# Changing a minibinder against the chromophore lyase CpcT/CpeT

Our target was the chromophore lyase CpcT/CpeT from Bacteroidota: MFSCQNSKNKNPEISITEKPEKIDAELEELFNLMQGSFNSEKQSITDSTYFNISLHMYPVWEEKGYFLYVEQAMFAQQDKPYRQRIYKLKRLDETSFTSSIYTILNDSLWVGKWKSPKDFDSLEFEDLSLRNGCDVILVKSGENHFKGRTREYSCESTLRGASYATSEVVITADKIISWDRGFDPEGHQVWGAELGGYIFEKQSNNP

We began with this helical minibinder of 76 residues: MEEAKEKVRRFAEAMKNFGEINENEDVQKFLYEKQADKLREIGVDPVEVARKILEDDEGLDEELKEVARRLIEILE

The predicted pose of the binder on its target:
């Protein structure tokens, strides 16, 4: 299960050398676009079949690489998020990047910690689990514009009779569009919006 | 009553669109209770609307029926 890092390292002194000396400008651009607090309030007002969801994405372990803590909740119930993840971004090849998705053991301990990202220095990497097959593969499609998707069939879902899920994302300077859907073994969509993904608009800095 | 049924139908679509909710009981309960309050704000009893959907729904809309059952289960 834990394929990306040896989390038994209890000595924090080694992290400085993990970032490359040469800056990957496109990876930096992607990482910067994904940071911030977002919500789907505008969408929820115009279409009642979309809820108002809060999405907080903030850097953690900045000396170790390109990692984001991600917390999603109903906007009105942010003390009980429905999804908490660590994303790890890296370049895959000349044209593409990956966002690897990790779940967090005992994630209730981390609720609201996007406001205090340094608290994640105490999180043991042993407590992260990679969601195998659920990497999002991203490509740059313009200035401040990236598109991404999961590999077909590889991300498991059992919800509502699904066998796999897909995720498609568009990331821009002012919003992230995320379209998660689940499919049964015959390829019929069994969950997720049929008309388009959630539109998360970036907010001003939270006070 | 027809307005109330339509509100429940749109809620059922929202619940389907938001797949991860079925994995979190606390969020589900929160959403169903909020939907019940919306129905009360327009002067209807959510359990009564749900029972009416189950009795009168001649269509094959299993998502709507499931939502109606959950409303009764959560509120009673």
């Amino acid at each position: 299960m834990f394929s990306c890092q040896n989390s038994k390292n209890k000595n924090p002194e080694i992290s400085i050398t993990e970032k490359p000396e040469k800056i990957d400008a496109e990876l930096e651009e992607l990482f910067n676009l994904m940071q911030g607090s977002f919500n789907s309030e505008k969408q929820s007002i115009t279409d009642s079949t979309y809820f108002n969801i809060s999405l907080h994405m903030y850097p953690v372990w900045e000396e170790k690489g390109y990692f984001l803590y991600v917390e999603q909740a109903m906007f009105a119930q942010q003390d009980k998020p429905y999804r908490q993840r660590i994303y790890k971004l890296k370049r895959l090849d000349e044209t593409s990047f990956t966002s690897s998705i990790y779940t967090i053991l005992n994630d209730s301990l981390w609720v609201g910690k996007w406001k205090s990202p340094k608290d994640f220095d105490s999180l043991e990497f042993e407590d992260l689990s990679l969601r195998n097959g659920c990497d999002v593969i991203l490509v740059k499609s313009g200035e401040n514009h990236f598109k991404g998707r999961t590999r077909e069939y590889s991300c498991e879902s059992t919800l509502r009779g699904a066998s796999y899920a897909t995720s498609e994302v568009v990331i821009t300077a002012d919003k992230i569009i995320s379209w998660d859907r689940g499919f049964d073994p015959e390829g019929h969509q069994v969950w997720g919006a049929e008309l388009g993904g959630y539109i998360f608009e970036k907010q001003s800095n939270n006070p | 009553m027809e307005e109330a049924k339509e509100k429940v139908r749109r809620f059922a679509e929202a619940m389907k669109n938001f797949g991860e909710i079925n994995e979190n009981e606390d969020v589900q309960k929160f959403l169903y209770e909020k939907q019940a309050d919306k129905l009360r704000e327009i002067g209807v009893d959510p359990v009564e609307v749900a029972r009416k959907i189950l009795e009168d729904d001649e269509g094959l809309d299993e998502e709507l029926k499931e939502v109606a059952r959950r409303l009764i289960e959560i509120l009673e």

The site on the target combined strand residues, including Ile53, Met74, Tyr82 and Arg83, with loops carrying Thr49, Phe51, Leu159, Arg160 and Gly192. Every complex here was modeled, and every binding outcome was predicted rather than measured. In each round, a script changed the best design so far, which we'll call the parent.

## Leu31→Glu

Binder Leu31, in helix 3, rested against target Phe51 and Met74. Next to the parent, the Glu variant was predicted to bind far worse. Glu31 kept only the Met74 contact, and a carboxylate probably suited this greasy patch poorly.

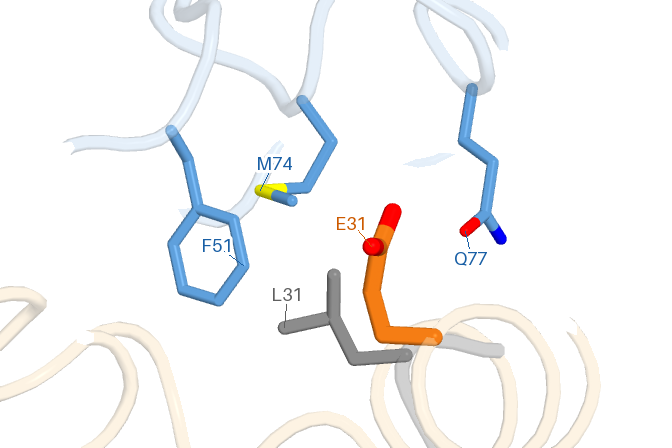
Leu31→Glu near target Phe51, Met74 and Gln77, with the old side chain gray, the new one orange and target residues blue. Here and below, any dashes link polar atoms that lie close in one sampled model; the text follows the consensus of the predictions, so the two can differ.

## Asn22→Ala

Binder Asn22, in helix 2, touched target Leu159. The predicted change in binding was an increase, and this became the parent. Ala22 made no lasting contact, but binder Glu20 traded its salt bridge with target Arg83 for contacts with Ser157 and Leu159, while binder Phe18 reached target Tyr198. Perhaps the smaller side chain let its neighbors settle.

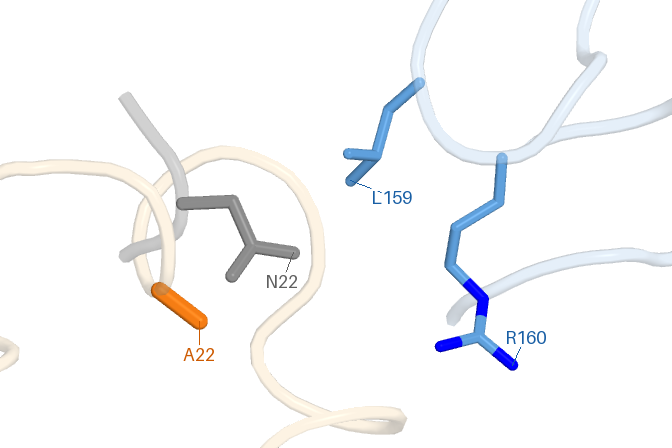
Asn22→Ala beside target Leu159 and Arg160.

## Ala14→Ser

Binder Ala14, in helix 1, sat against target Thr49 and Phe51. With serine, modeled binding moved downward. Ser14 kept both contacts, but binder Lys16 lost its backbone hydrogen bond to target Gly192. Even a hydroxyl may have disturbed this close fit.

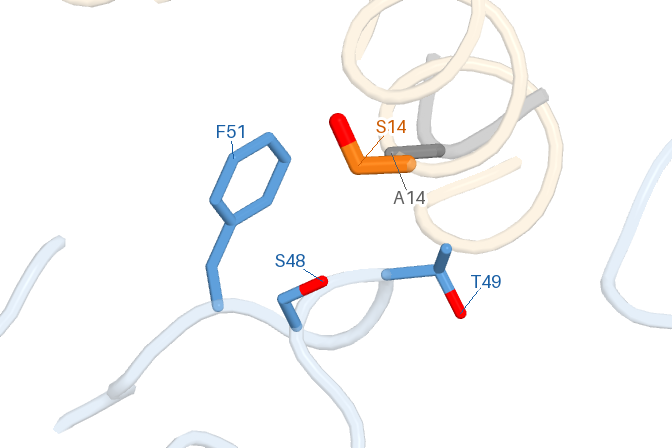
Ala14→Ser beside target Ser48, Thr49 and Phe51.

## Ala14→His/Asn17→Phe

We revisited Ala14 along with binder Asn17, which lay one turn further on, against target Gly192 and Ala193. Predicted recognition of the target was far poorer. No reliable binding arrangement emerged. Two rings may have crowded the interface, though we couldn't separate their effects.

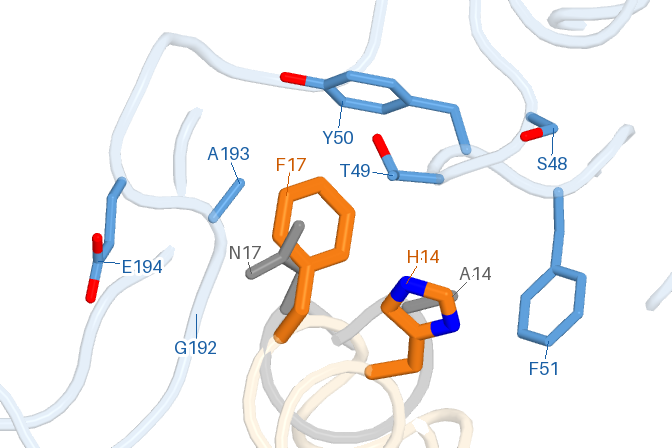
Ala14→His/Asn17→Phe near target Thr49, Phe51, Gly192 and Ala193.

## Ala14→Val

Here Ala14, still against target Thr49 and Phe51, changed alone. Bearing valine, the binder was expected to bind much less strongly. Its placement on the target was uncertain. Every replacement had been larger than alanine, which suggested a shortage of room.

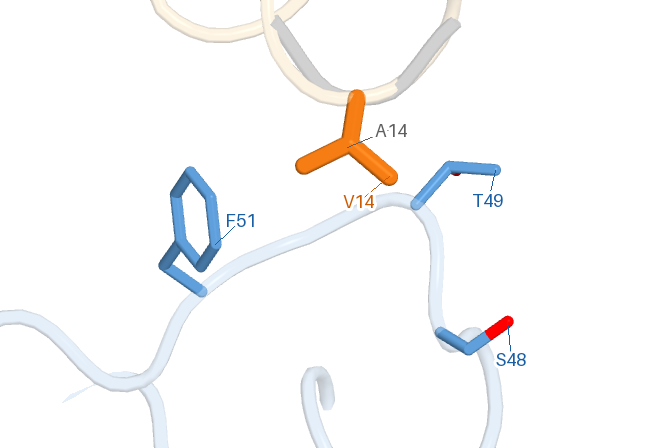
Ala14→Val beside target Ser48, Thr49 and Phe51.

## Asn17→Asp/Phe30→Leu

Binder Asn17 touched target Gly192 and Ala193, while Phe30, in helix 3, covered target Met74, Ala76 and Gln77. This variant was predicted to bind far worse than the parent. Without a trustworthy complex, we couldn't tell whether the added charge, the missing ring or both mattered.

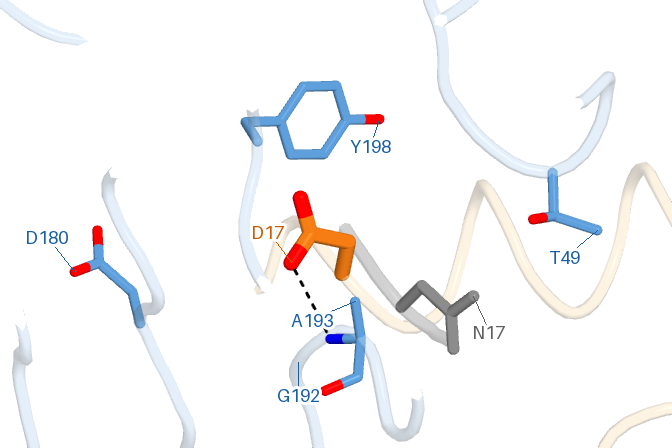
Asn17→Asp near target Thr49, Asp180, Gly192 and Ala193.

## Glu63→Lys

Binder Glu63, in helix 5, formed a salt bridge with target Arg160. The computed effect of lysine was a decrease in binding. Two positive charges now sat close together, and they probably repelled each other.

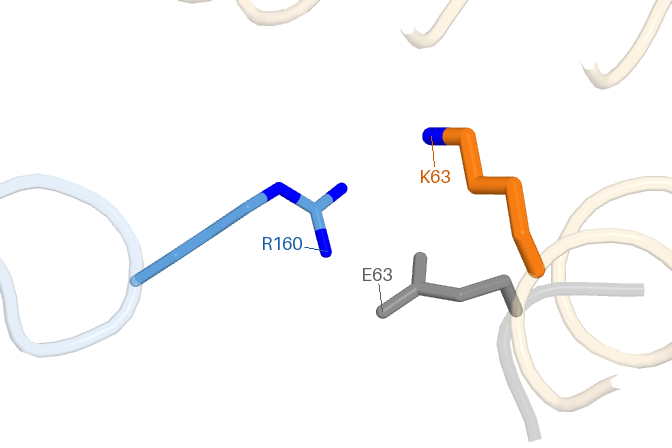
Glu63→Lys beside target Arg160.

## Gly19→Glu/Glu20→Trp

In helix 2, binder Gly19 grazed target Leu159 and Trp191, while Glu20 touched both and hydrogen-bonded to target Ser157. Modeled binding fell sharply. Glu19 met Trp191, and Trp20 lay against target Tyr82 instead of the old partners. Added bulk or the lost hydrogen bond could have been responsible.

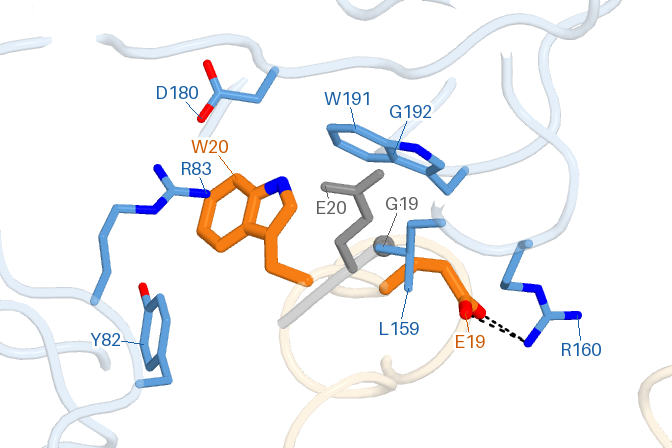
Gly19→Glu/Glu20→Trp near target Tyr82, Leu159 and Trp191.

## Phe11→Val

Binder Phe11, in helix 1, leaned on target Phe51. With valine, predicted recognition was much poorer. Val11 had no stable partner on the target. It was just as nonpolar, but apparently too short to reach the ring.

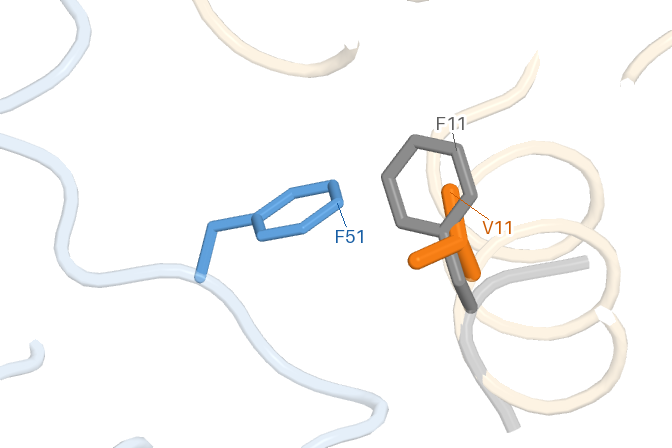
Phe11→Val beside target Phe51.

## Arg10→Gln/Glu20→Met

Binder Arg10, in helix 1, brushed target Ser48 and Thr49, and Glu20 still met target Ser157, Leu159 and Trp191. Bearing both changes, the binder was predicted to bind less strongly. Gln10 hydrogen-bonded to Ser48, while Met20 shifted to target Tyr82, as tryptophan had. Position 20 may have needed a polar group, but neither round isolated it.

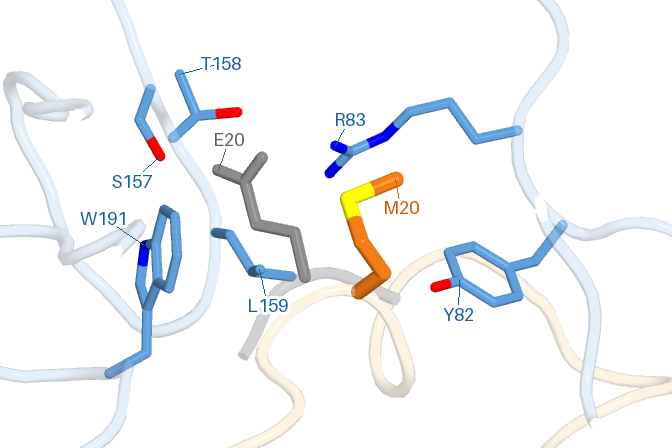
Glu20→Met near target Tyr82, Ser157, Leu159 and Trp191.

## Asn24→Gln

Binder Asn24, in a loop, made only glancing contact with target Tyr82. The Gln variant was predicted to bind worse than the parent. Gln24 gained a hydrogen bond to the Tyr82 backbone, yet binder Phe30 left target Ala76. These contacts offered no clear explanation.

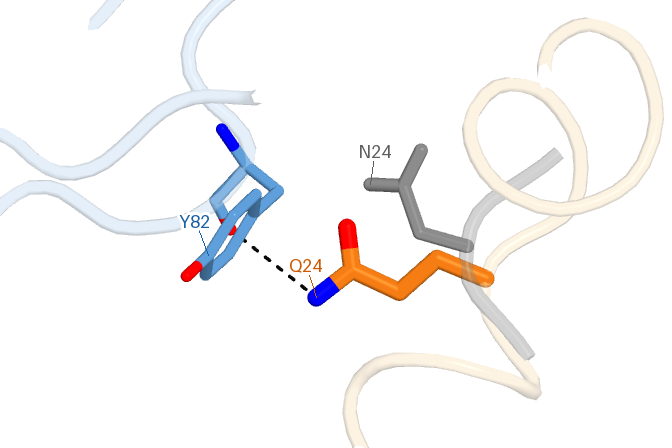
Asn24→Gln beside target Tyr82.

## Glu63→Gln

We returned to binder Glu63 and its salt bridge with target Arg160. Computed binding was about unchanged, and we kept the parent. Gln63 scarcely reached the arginine. The bridge thus looked dispensable, and lysine's problem had more likely been repulsion.

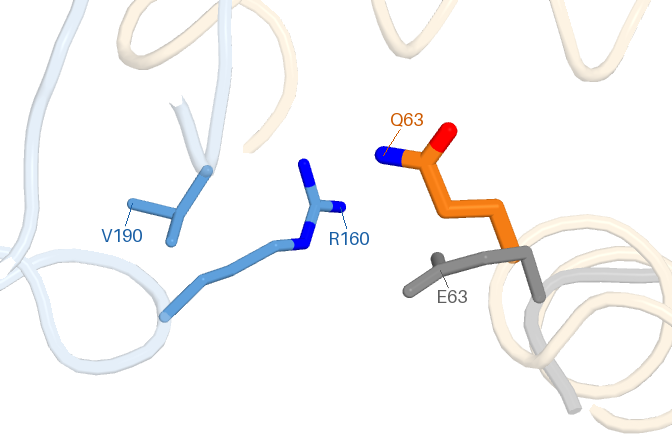
Glu63→Gln near target Arg160 and Val190.

## Glu13→Gln/Glu63→Asn

Binder Glu13, in helix 1, touched target Thr49, and Glu63 paired with target Arg160. Modeled binding moved upward, so both changes entered the parent. Gln13 stayed on Thr49, and Asn63 hydrogen-bonded to Arg160. The shorter amide may have fitted better, or removing a charge at position 13 may have helped. Neither change was tried alone.

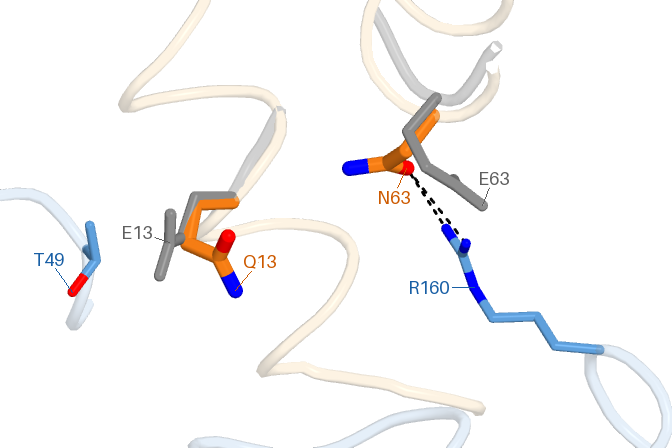
Glu13→Gln/Glu63→Asn beside target Thr49 and Arg160.

## Gly19→Val

Binder Gly19 lay just within reach of target Leu159 and Trp191. With valine, predicted recognition was poorer. Val19 contacted both, plus target Arg160, but binder Phe18 came off target Phe51 and Met74. A side chain here probably displaced its neighbors, so new contacts came at the expense of old ones.

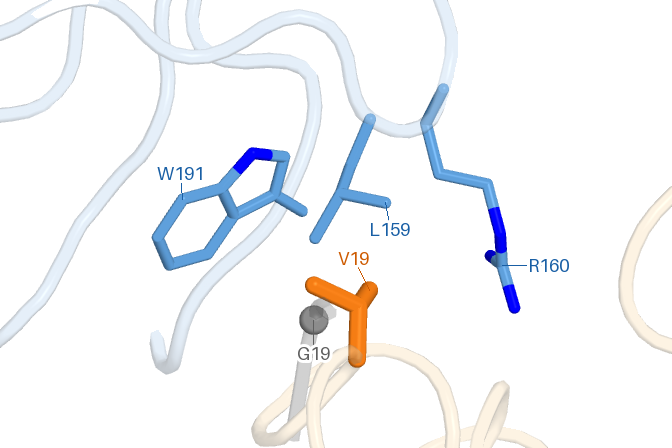
Gly19→Val beside target Leu159, Arg160 and Trp191.

## Phe11→Asn/Glu23→Leu

Binder Phe11 rested on target Phe51, and Glu23, in helix 2, on target Leu159. Bearing these changes, the binder was expected to bind far less strongly. Leu23 kept its partner, while Asn11 hardly reached Phe51. Given the earlier valine result, losing the ring was the likelier cause.

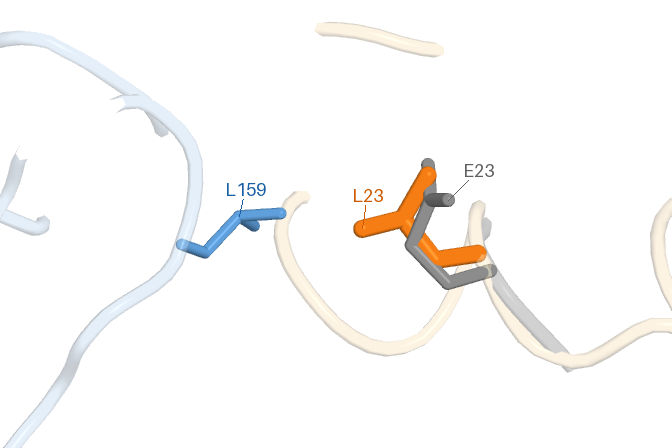
Glu23→Leu beside target Leu159.

## Asn24→Ala/Val27→Ala

In this parent, binder Asn24 touched target Tyr82, and Val27, in helix 3, touched target Met74 and Tyr82. The double variant was predicted to bind worse. Ala24 stayed on Tyr82, but Ala27 only skimmed target Met74 and Gln77. Thinner nonpolar packing was a plausible cause, although position 24 had also been sensitive on its own.

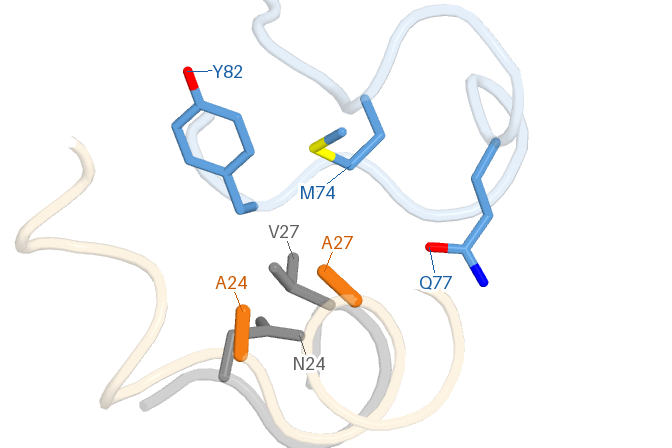
Asn24→Ala/Val27→Ala near target Met74, Gln77 and Tyr82.

## Phe18→Ile

Binder Phe18, in the loop after helix 1, lay among target Phe51, Ile53, Met74, Tyr82 and Tyr198. The predicted change in binding was an increase, and this became the parent. Ile18 kept Ile53, Tyr82 and Tyr198. Meanwhile, binder Asn17 hydrogen-bonded to the target's Thr49 backbone, and binder Glu20 regained its salt bridge with target Arg83. A more compact hydrophobic group may have let this stretch sit better.

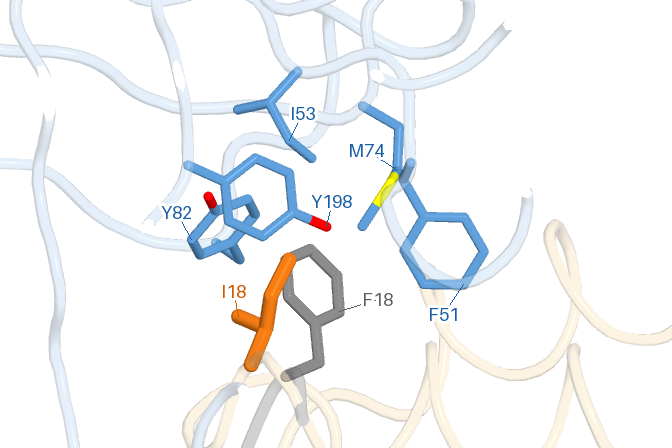
Phe18→Ile among target Phe51, Ile53, Met74, Tyr82 and Tyr198.

## Ile18→Asn/Ile21→Val

Binder Ile18 touched target Ile53, Tyr82 and Tyr198, while Ile21, in helix 2, touched target Phe51 and Met74. Modeled binding moved downward. Asn18 hydrogen-bonded to Tyr82 but gave up its nonpolar contacts, and Val21 traded Met74 for Tyr82. Either loss of packing could have contributed.

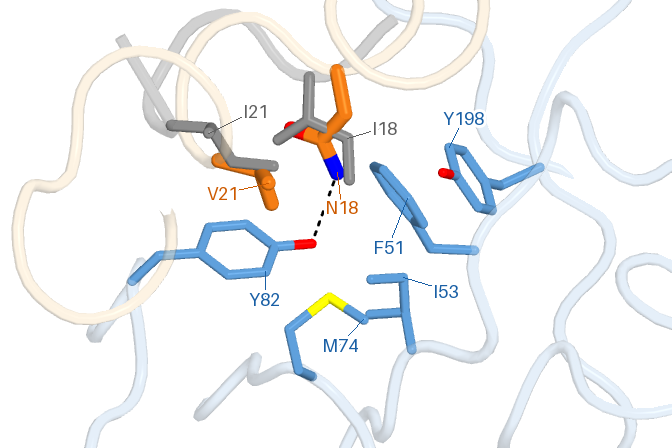
Ile18→Asn/Ile21→Val among target Phe51, Ile53, Met74, Tyr82 and Tyr198.

## What the predictions favored

The best design carried Glu13→Gln/Phe18→Ile/Asn22→Ala/Glu63→Asn. Its interface was modeled with confidence, and it was predicted to bind far better than the start.

Its sequence was: MEEAKEKVRRFAQAMKNIGEIAENEDVQKFLYEKQADKLREIGVDPVEVARKILEDDEGLDENLKEVARRLIEILE

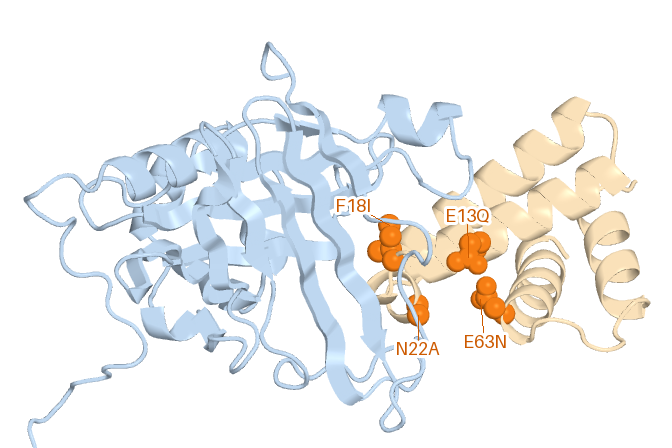
The final complex, with the target pale blue, the binder pale orange and side chains that differ from the start as orange spheres.

So what did this target want? Above all, the predictions favored nonpolar cover over its Phe51 and Met74, supplied by binder Phe11, Met15, Ile21, Val27 and Leu31. They favored a compact hydrophobic residue at binder position 18, against target Ile53, Tyr82 and Tyr198, and small residues at binder positions 14, 19 and 22.

Polar contacts surrounded that core in the final model. Binder Arg10 paired with target Asp47, Glu20 with target Arg83 and Arg85, and Asp26 with target Lys80. Binder Lys16 and Asn17 hydrogen-bonded to the target backbone at Gly192 and Thr49, and a neutral Asn63 served target Arg160.

The predictions argued against a short side chain at binder position 11, a carboxylate at 31, extra bulk at 14 or 19, and a positive charge facing target Arg160.